A glutamate on the target's first strand, touched by three side chains from two binder loops, marked the site where a nanobody was modelled against the ASC-1 transcription coactivator. All structures and changes in binding described here were computed, and none was measured.

The target sequence was: MTIHEIKLDRKWFDRVANGTKRVEIRRADRDYQIGDQLVMREYEITILADRYTEREVTVDVTHVLYNVPGLSADYVALSISNPRVDEPGESATTEGDSQ

The starting nanobody was: EVQLVESGGGVVQPGGSLRLSCAASGFTSFSGRMYWYRQAAGIERELIASISYSGNALYVDSVKGRFTISRDNSENTMYLQMNSLRAEDTGLYYCAKSRGGIVPPPPGDDVGGKVWGQGTLVTVSS

This is the structural model for those sequences.
């Protein structure tokens, strides 16, 4: 079992976290296998810079799909399950919170 | 300035135990995943364990069942309890922590934005 750390675009984070997005399409730049885990750090692209939001979600890889019509040979489709979200504590400081 | 300082390395016989510590200072938030990496001579630094802020621990197979990662968020400190040590565990052990905010993104799917310690040496020999 290997742990893979990868970026997850903010626009997909909630769907992975709540279990509705169950597939990750990723470049085959590392050896993804069934039983591996993905630690996905949420990031966002803004006009000024890319940034990490400090949220992350960890998932299990349950299947690796490759060599199918419609998927480039450079890519795999990873079936994912069991999302576990981690984020700053409930009392974390925010810039807009004056309480 | 943010800083991570590892301690607890040393010389130990095979089958022995060590406990490493990593003290974090200067962060505005202690949130974020913390990591232990190790580097043997001539080999790239490899991740061996990580732990989320809420305590979700992950291990690579080579240390699973022998090493235990933990963190004390009130003391801004992470630990690695290493049991049943083997000669192959010899190396320089680094603490790392993710930080949020603006960082230069690495290429592809790789993550960036980690702060690194200087390392503590563990030697397992007869």
């Amino acid at each position: 079992m290997t742990i893979h750390e990868i970026k997850l675009d903010r626009k997909w984070f909630d769907r992975v976290a709540n279990g509705t997005k169950r597939v990750e399409i990723r470049r085959a730049d590392r050896d993804y296998q069934i039983g591996d885990q993905l630690v996905m750090r949420e990031y966002e692209i803004t006009i000024l810079a890319d940034r990490y939001t400090e949220r992350e979600v960890t998932v299990d890889v349950t299947h690796v799909l490759y060599n199918v019509p419609g998927l480039s040979a450079d890519y795999v489709a990873l079936s994912i399950s069991n999302p576990r979200v981690d984020e700053p504590g409930e009392s974390a400081t925010t810039e807009g919170d004056s309480q | 300035e943010v800083q991570l300082v590892e301690s607890g390395g040393g010389v130990v016989q095979p089958g022995g135990s060590l406990r490493l510590s990593c003290a974090a200072s200067g962060f505005t938030s202690f949130s974020g995943r913390m990591y232990w990496y190790r580097q043997a001579a001539g080999i790239e630094r490899e991740l061996i364990a990580s732990i989320s802020y809420s305590g979700n621990a992950l291990y690579v197979d080579s240390v699973k069942g022998r090493f235990t990662i933990s963190r004390d968020n009130s003391e801004n400190t992470m630990y690695l309890q290493m049991n049943s040590l083997r000669a192959e565990d010899t190396g320089l052990y680094y603490c790392a922590k993710s930080r949020g905010g603006i960082v230069p993104p690495p290429p592809g799917d790789d993550v960036g934005g980690k702060v690194w310690g200087q390392g503590t040496l563990v030697t397992v020999s007869s």

Numbering ran sequentially along each chain, without an antibody scheme. The glutamate was target Glu5, part of a surface made largely of strands and rich in charged residues. Each mutant was made from the baseline, the best nanobody so far, and compared with it.

The first mutant had aspartate in place of Ser98 and alanine in place of Gly113, two CDR3 residues that had only grazed target Arg41. Predicted binding was essentially unchanged, and the starting design remained the baseline. Asp98 lay against Arg41 but also near target Glu5 and Glu56, so attraction and repulsion may have cancelled. Ala113 found no steady partner.

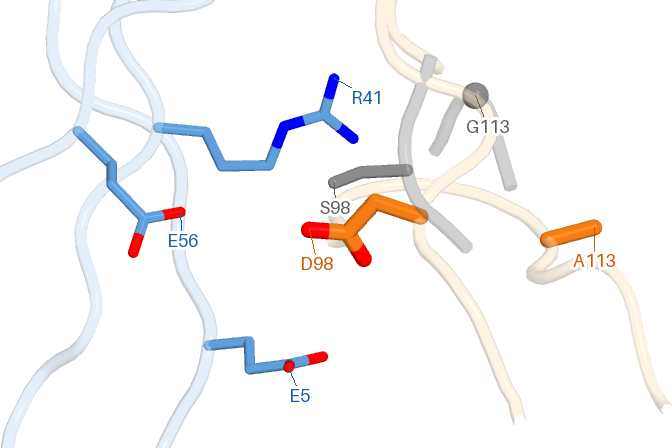
Aspartate in place of Ser98 and alanine in place of Gly113, with old side chains gray, new ones orange, and target Glu5, Arg41 and Glu56 blue. Only one of the repeated predictions is pictured each time, with dashes for its possible hydrogen bonds; the description keeps to bonds found in a majority of the models.

Histidine in place of Tyr53 in CDR2 came with glycine in place of Pro106 in CDR3. The tyrosine had brushed target Asp86, Glu87 and Gly89, and the proline's backbone had hydrogen-bonded to target Lys7. Predicted affinity rose, and both substitutions entered the baseline. His53 rested on target Pro88, Gly106 kept only faint contacts, and binder Ser98 gained a hydrogen bond to target Arg41. Either the new ring contact or a more flexible CDR3 could have been responsible.

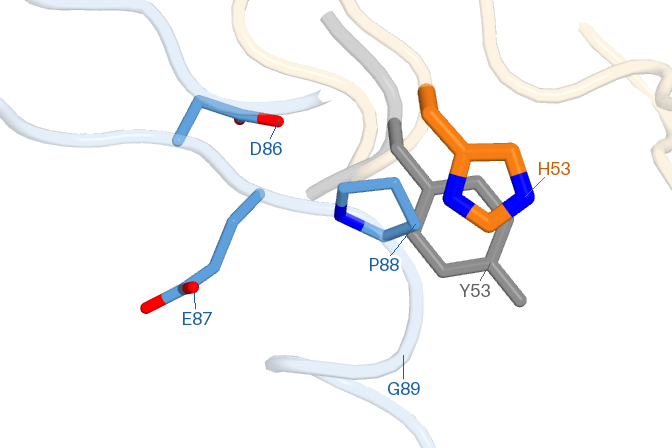
Histidine in place of Tyr53, with target Asp86, Glu87, Pro88 and Gly89.

The next mutant put arginine in place of Ser54 in CDR2 and leucine in place of Gly101 in CDR3. The serine had hydrogen-bonded to target Asp86, and the glycine to the backbone of target Tyr52. It was inferior by the score and was dropped. Leu101 kept the backbone bond and reached target Glu54, but Arg54 formed no salt bridge with the nearby acids. Losing the serine's short hydrogen bond was a plausible cost.

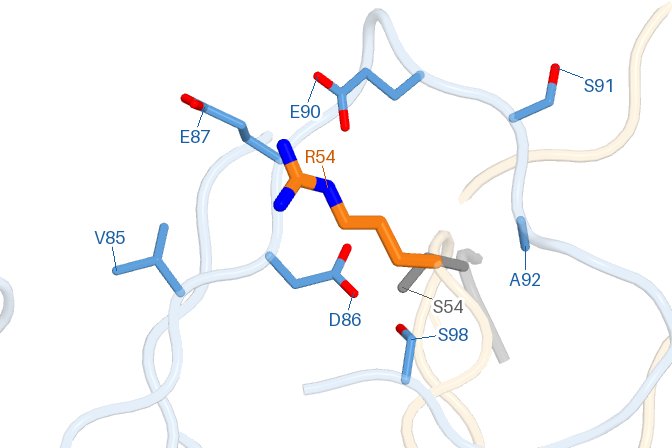
Arginine in place of Ser54, with target residues including Asp86, Glu87 and Glu90.

Tyrosine in place of His53 was then paired with tryptophan in place of Ser98. The histidine had lain on target Pro88, while the serine had hydrogen-bonded to target Glu5 and Arg41. Predicted binding was improved, making this the baseline. The nanobody shifted, and Trp98 settled against target Arg41 and Tyr52. Since the restored Tyr53 hardly met the target, the broad indole ring seemed the likelier contributor, although it was not tested alone.

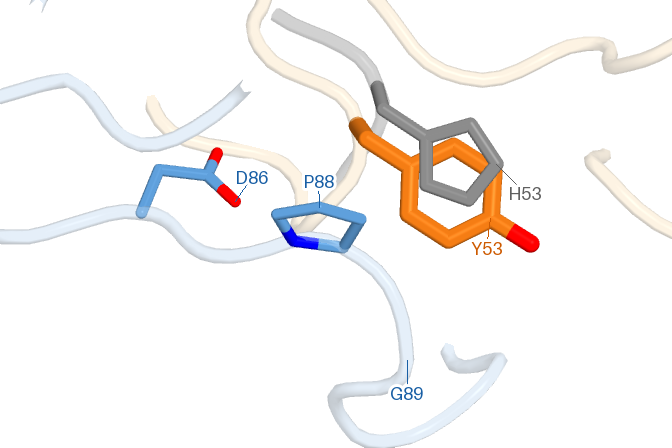
Tyrosine in place of His53, with target Asp86, Pro88 and Gly89.

Tyrosine in place of Asp109 altered a CDR3 residue that had formed a salt bridge with target Arg26, touched Ile6 and bonded backbone to backbone with Lys7, all close to the like charge of target Asp29. Predicted affinity fell sharply, and the aspartate stayed. Tyr109 still touched Ile6 and hydrogen-bonded to target Arg30, but this apparently could not repay the lost salt bridge and backbone bond.

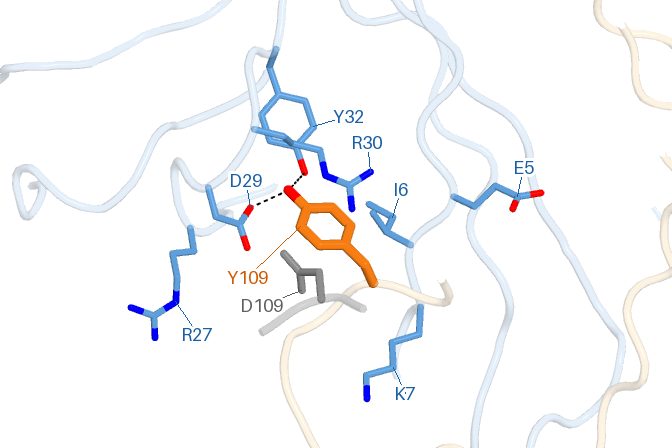
Tyrosine in place of Asp109, with target residues including Ile6, Lys7, Asp29 and Arg30.

Another mutant carried threonine in place of Ser31 in CDR1 and arginine in place of Ser52 in CDR2. These serines had hydrogen-bonded to target Glu54 and Asp86, respectively. The pair was predicted to weaken binding greatly and was discarded. The nanobody could not be placed reliably, leaving no new contacts to interpret. Arginine may have been too bulky to fit beside Asp86 despite its complementary charge, though the threonine could not be cleared.

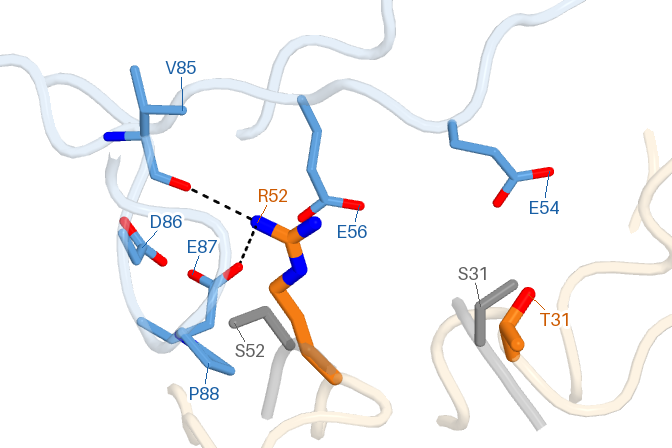
Arginine in place of Ser52 and threonine in place of Ser31, with target residues including Glu54, Glu56 and Asp86.

Serine in place of Asp109 put a small, neutral side chain where the aspartate had engaged target Ile6, Lys7 and Arg26. Predicted binding was greatly reduced, and the baseline stood. No dependable model of the complex emerged. With both a large and a small neutral replacement faring badly, the carboxylate's pairing with Arg26 was probably what mattered.

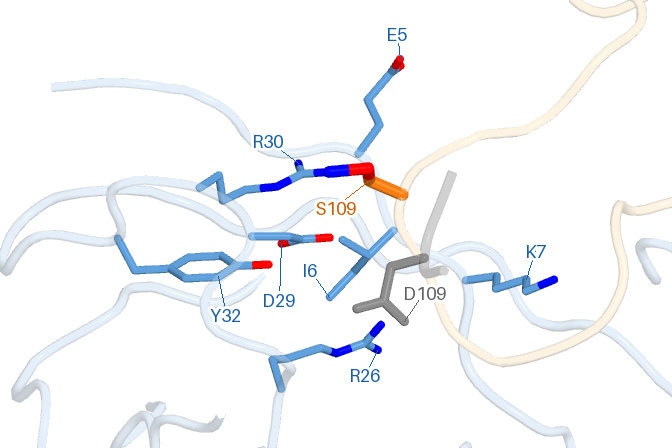
Serine in place of Asp109, with target residues including Ile6, Lys7, Arg26 and Asp29.

Glycine in place of Arg33 in CDR1 accompanied serine in place of Trp98. The arginine had lain on target Val39 and formed a salt bridge with Glu56, and the tryptophan had covered target Arg41 and Tyr52. This combination was expected to reduce affinity and was not kept. In a shifted complex, Gly33 reached Glu56 through its backbone, while Ser98 hydrogen-bonded to target Glu5 and touched Arg41. These contacts seemed a poor exchange for a salt bridge and two large packing surfaces.

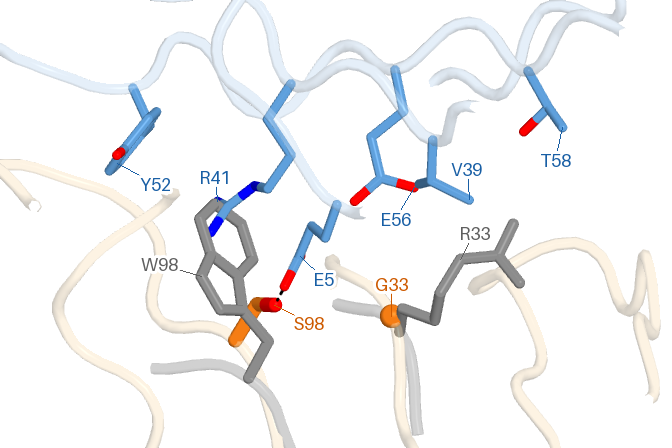
Glycine in place of Arg33 and serine in place of Trp98, with target residues including Glu5, Val39, Arg41 and Glu56.

Within CDR3, phenylalanine in place of Ile102 was combined with serine in place of Asp110. The isoleucine had rested on target Ala49, and in this baseline the aspartate only skimmed target Lys7, Arg30 and Tyr52. By the score the mutant was far inferior, and it was set aside. Its position on the target was too uncertain for contacts to explain the loss, which could have come from added bulk or removed charge.

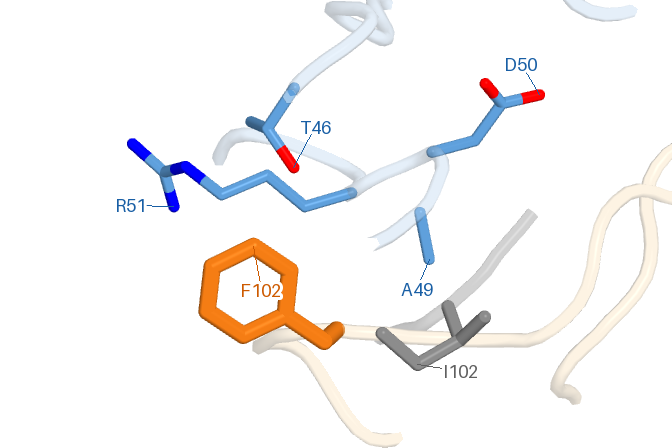
Phenylalanine in place of Ile102, with target Thr46, Ala49, Asp50 and Arg51.

Phenylalanine in place of Tyr35 removed one hydroxyl from CDR1. The tyrosine had leaned on target Glu5 and hydrogen-bonded to both Glu5 and Arg41. The substitution was predicted to strengthen binding and joined the baseline. The ring stayed against Glu5 as the nanobody shifted, and binder Trp98 and framework Tyr37 each gained a hydrogen bond to that glutamate. Removing the hydroxyl probably allowed a better arrangement of donors around the carboxylate.

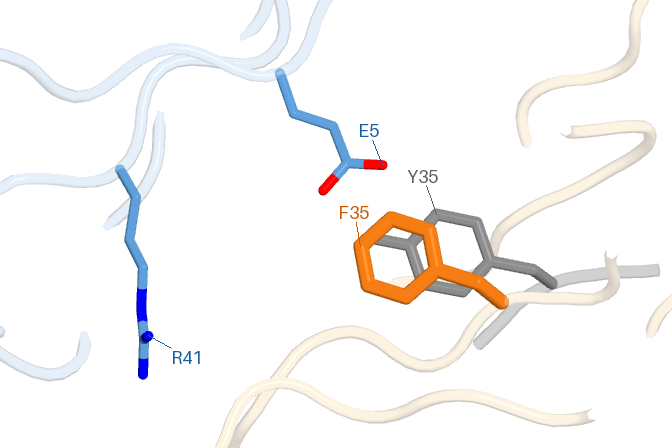
Phenylalanine in place of Tyr35, with target Glu5 and Arg41.

Next came asparagine in place of Arg33 and methionine in place of Leu58 in CDR2. The arginine had touched target Val39 and paired with Glu56, and the leucine had sat on target Ile3 and Thr58. Predicted affinity fell steeply, so neither was retained. Met58 extended its contacts to target Gln37 and Val39, while Asn33 met Glu56 without a salt bridge. Both mutants lacking Arg33 had lost ground, which suggested that this ion pair mattered, although each carried a second substitution.

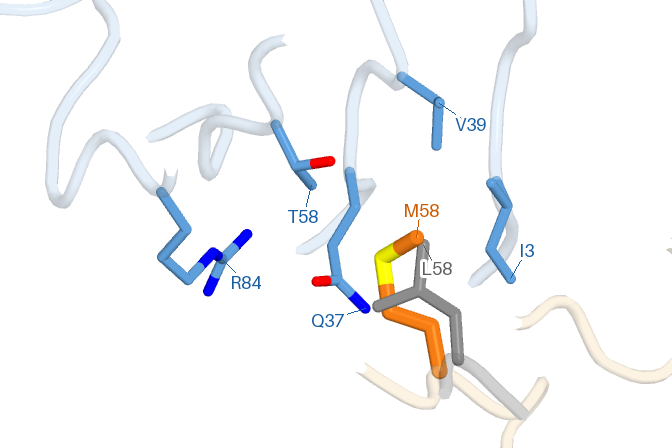
Methionine in place of Leu58, with target Ile3, Gln37, Val39, Thr58 and Arg84.

Leucine in place of Tyr59 changed a CDR2 residue in glancing contact with target Met1 and Ile3. Predicted affinity held about level, and the baseline kept its tyrosine. Leucine touched the same two residues just as lightly, suggesting that this position lay too near the rim to contribute much.

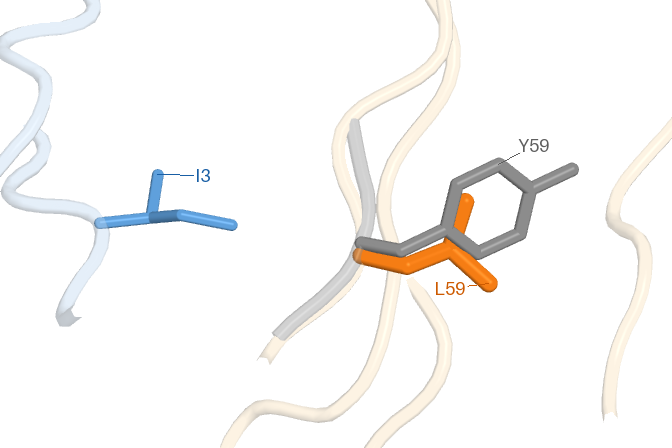
Leucine in place of Tyr59, with target Ile3.

Glycine in place of Ser52 removed a side chain that had pressed against target Asp86 and hydrogen-bonded to it. This mutant was superior by the score and became the baseline. Gly52 itself scarcely reached the target, but the backbones of binder Tyr53 and Ser54 gained hydrogen bonds to Asp86. Extra room or flexibility probably let CDR2 close around the carboxylate, a reading consistent with the poor showing of the mutant bearing arginine here.

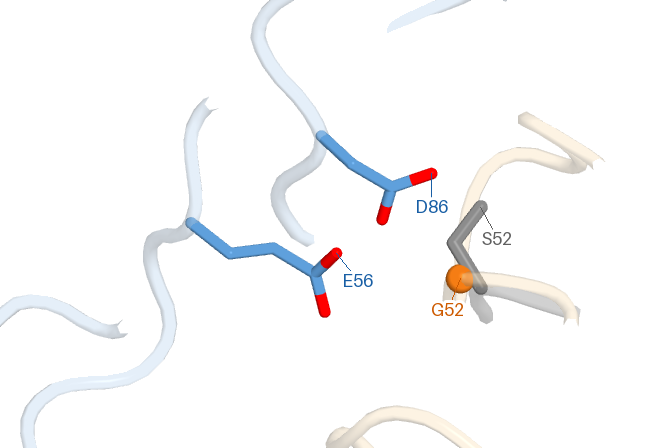
Glycine in place of Ser52, with target Glu56 and Asp86.

Tryptophan in place of Arg99 altered a CDR3 residue whose backbone had hydrogen-bonded to target Arg41. Predicted binding was effectively unchanged, and the substitution was not adopted. Trp99 made the same bond, which presumably depended little on the side chain attached.

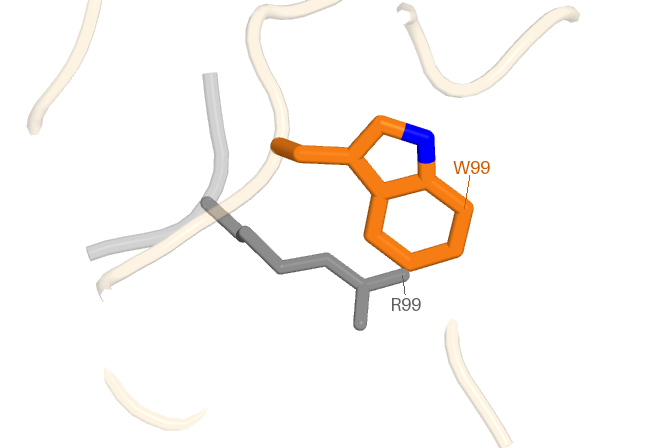
Tryptophan in place of Arg99, with no target residue near enough to be drawn.

Isoleucine in place of Ser31 was tested with glutamine in place of Trp98. The serine had touched target Glu54, while the tryptophan now spanned target Glu5, Val39, Arg41 and Glu56 and hydrogen-bonded to Glu5. Predicted affinity fell, leaving the baseline intact. The nanobody moved, and Ile31 added contact with target Pro88, but Gln98 kept only Arg41. Binder Tyr37 also lost its bond to Glu5. The missing indole was the likely cause, though the pairing left this unproven.

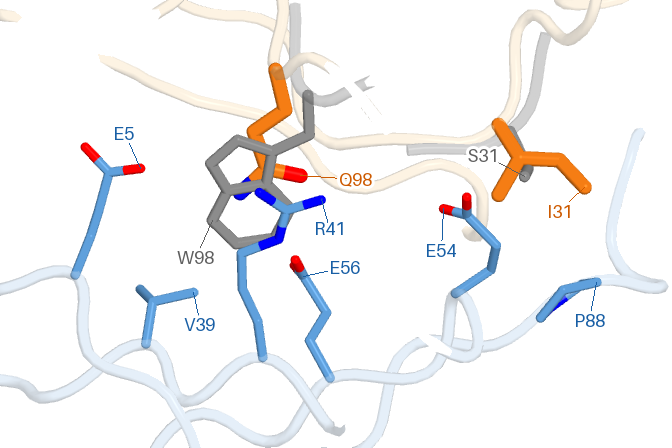
Glutamine in place of Trp98 and isoleucine in place of Ser31, with target Glu5, Val39, Arg41, Glu54, Glu56 and Pro88.

Tyrosine in place of Phe35 came with arginine in place of Asn56 in CDR2. The phenylalanine had rested on target Glu5, and the asparagine had hydrogen-bonded to the backbone of target Val85 and, through its own backbone, to Asp86. The mutant was expected to reduce affinity markedly and was rejected. Tyr35 regained its bonds to target Glu5 and Arg41 as binder Tyr37 lost its own. Arg56 kept the Val85 bond and reached target Arg84, but neither it nor binder Gly55 still bonded to Asp86. Disturbance around either acid could have contributed.

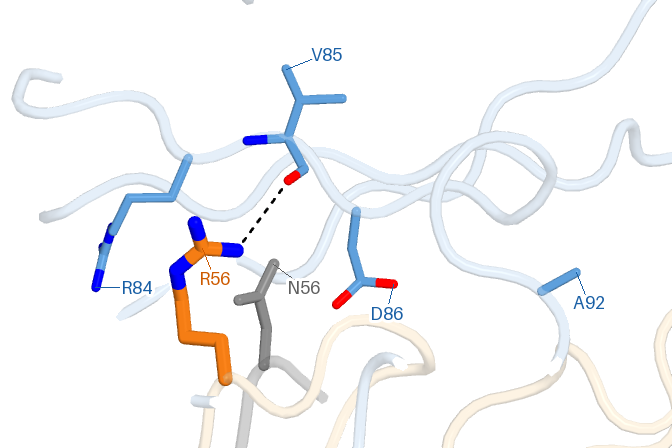
Arginine in place of Asn56, with target Arg84, Val85, Asp86 and Ala92.

Lysine in place of Phe35 was combined with glutamate in place of Asp110. The ring had lain against target Glu5, and the aspartate in this baseline formed a salt bridge with target Arg30, near Asp29. Predicted binding was much reduced, and both were abandoned. Lys35 formed a salt bridge with Glu5, but Glu110 lost the one with Arg30, and binder Gly55 and Asn56 lost backbone bonds to target Asp86. One new ion pair apparently could not offset losses spread across the interface.

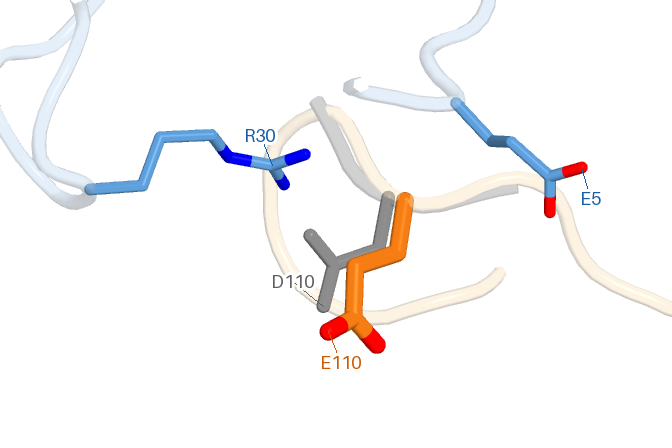
Glutamate in place of Asp110, with target Glu5 and Arg30.

Isoleucine in place of Val103 enlarged a CDR3 residue that had leaned on target Tyr52 and bonded backbone to backbone with Asp50. The mutant was comparable by the score, so valine remained. Ile103 preserved both interactions and added packing against target Tyr43, Asp50 and Arg51. The contacts did not explain why this wider reach brought no gain.

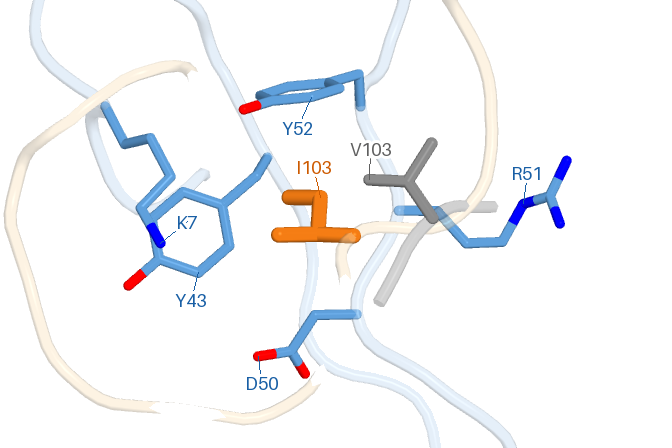
Isoleucine in place of Val103, with target Lys7, Tyr43, Asp50, Arg51 and Tyr52.

Serine in place of Pro105 removed a CDR3 ring that had nestled against target Leu48 and Ala49. Predicted affinity neither rose nor fell appreciably, and proline stayed. Ser105 hydrogen-bonded to target Asp50 instead, seemingly an even trade of nonpolar contact for a polar one.

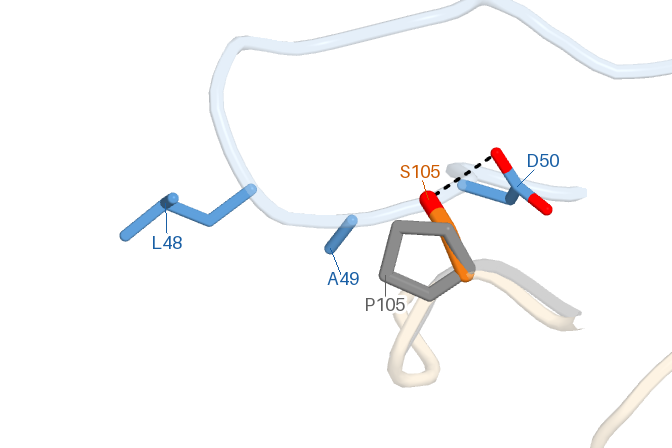
Serine in place of Pro105, with target Leu48, Ala49 and Asp50.

The best design overall carried phenylalanine in place of Tyr35, glycine in place of Ser52, tryptophan in place of Ser98 and glycine in place of Pro106. It was far superior to the starting nanobody by the score, and its interface was modelled with confidence. Only Phe35 and Gly52 had been introduced singly.

Its sequence was: EVQLVESGGGVVQPGGSLRLSCAASGFTSFSGRMFWYRQAAGIERELIASIGYSGNALYVDSVKGRFTISRDNSENTMYLQMNSLRAEDTGLYYCAKWRGGIVPPGPGDDVGGKVWGQGTLVTVSS

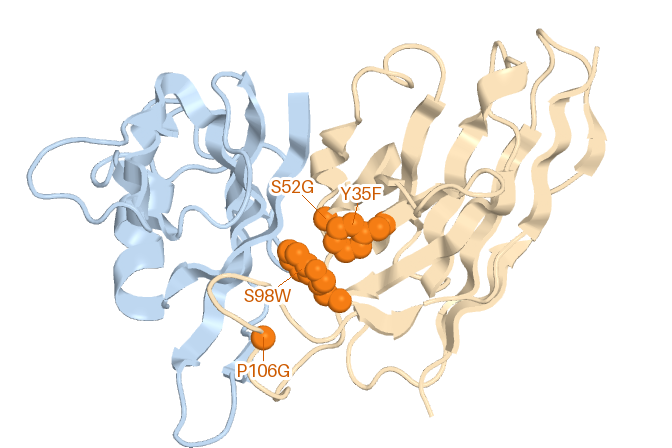
The final complex, with the target pale blue, the binder pale orange and the side chains that differ from the start as orange spheres.

The predictions favored a binder that surrounded two target carboxylates with well-placed neutral donors. At target Glu5, that meant phenylalanine at binder position 35, with Tyr37 and Trp98 supplying hydrogen bonds and the tryptophan also covering target Val39 and Arg41. At target Asp86, it meant glycine at binder position 52, letting the backbone of residues 53 to 56 approach, helped by the short polar side chains of Ser54 and Asn56. Among the salt bridges, binder Asp109 with target Arg26 had the clearest support. Binder Arg33 with target Glu56 and binder Asp110 with target Arg30 also appeared worth preserving, on the evidence of double mutants.

Binder positions 59, 99, 103 and 105 each tolerated the one replacement tried, without predicted gain. The predictions disfavored neutral residues at 109, along with mutants that gave up Arg33 or Trp98 or set long basic side chains at 35, 52, 54 or 56. Opposite charge alone did not suffice beside target Glu5 and Asp86, where predicted affinity instead rose when a small group was removed and neighboring residues took over the hydrogen bonding.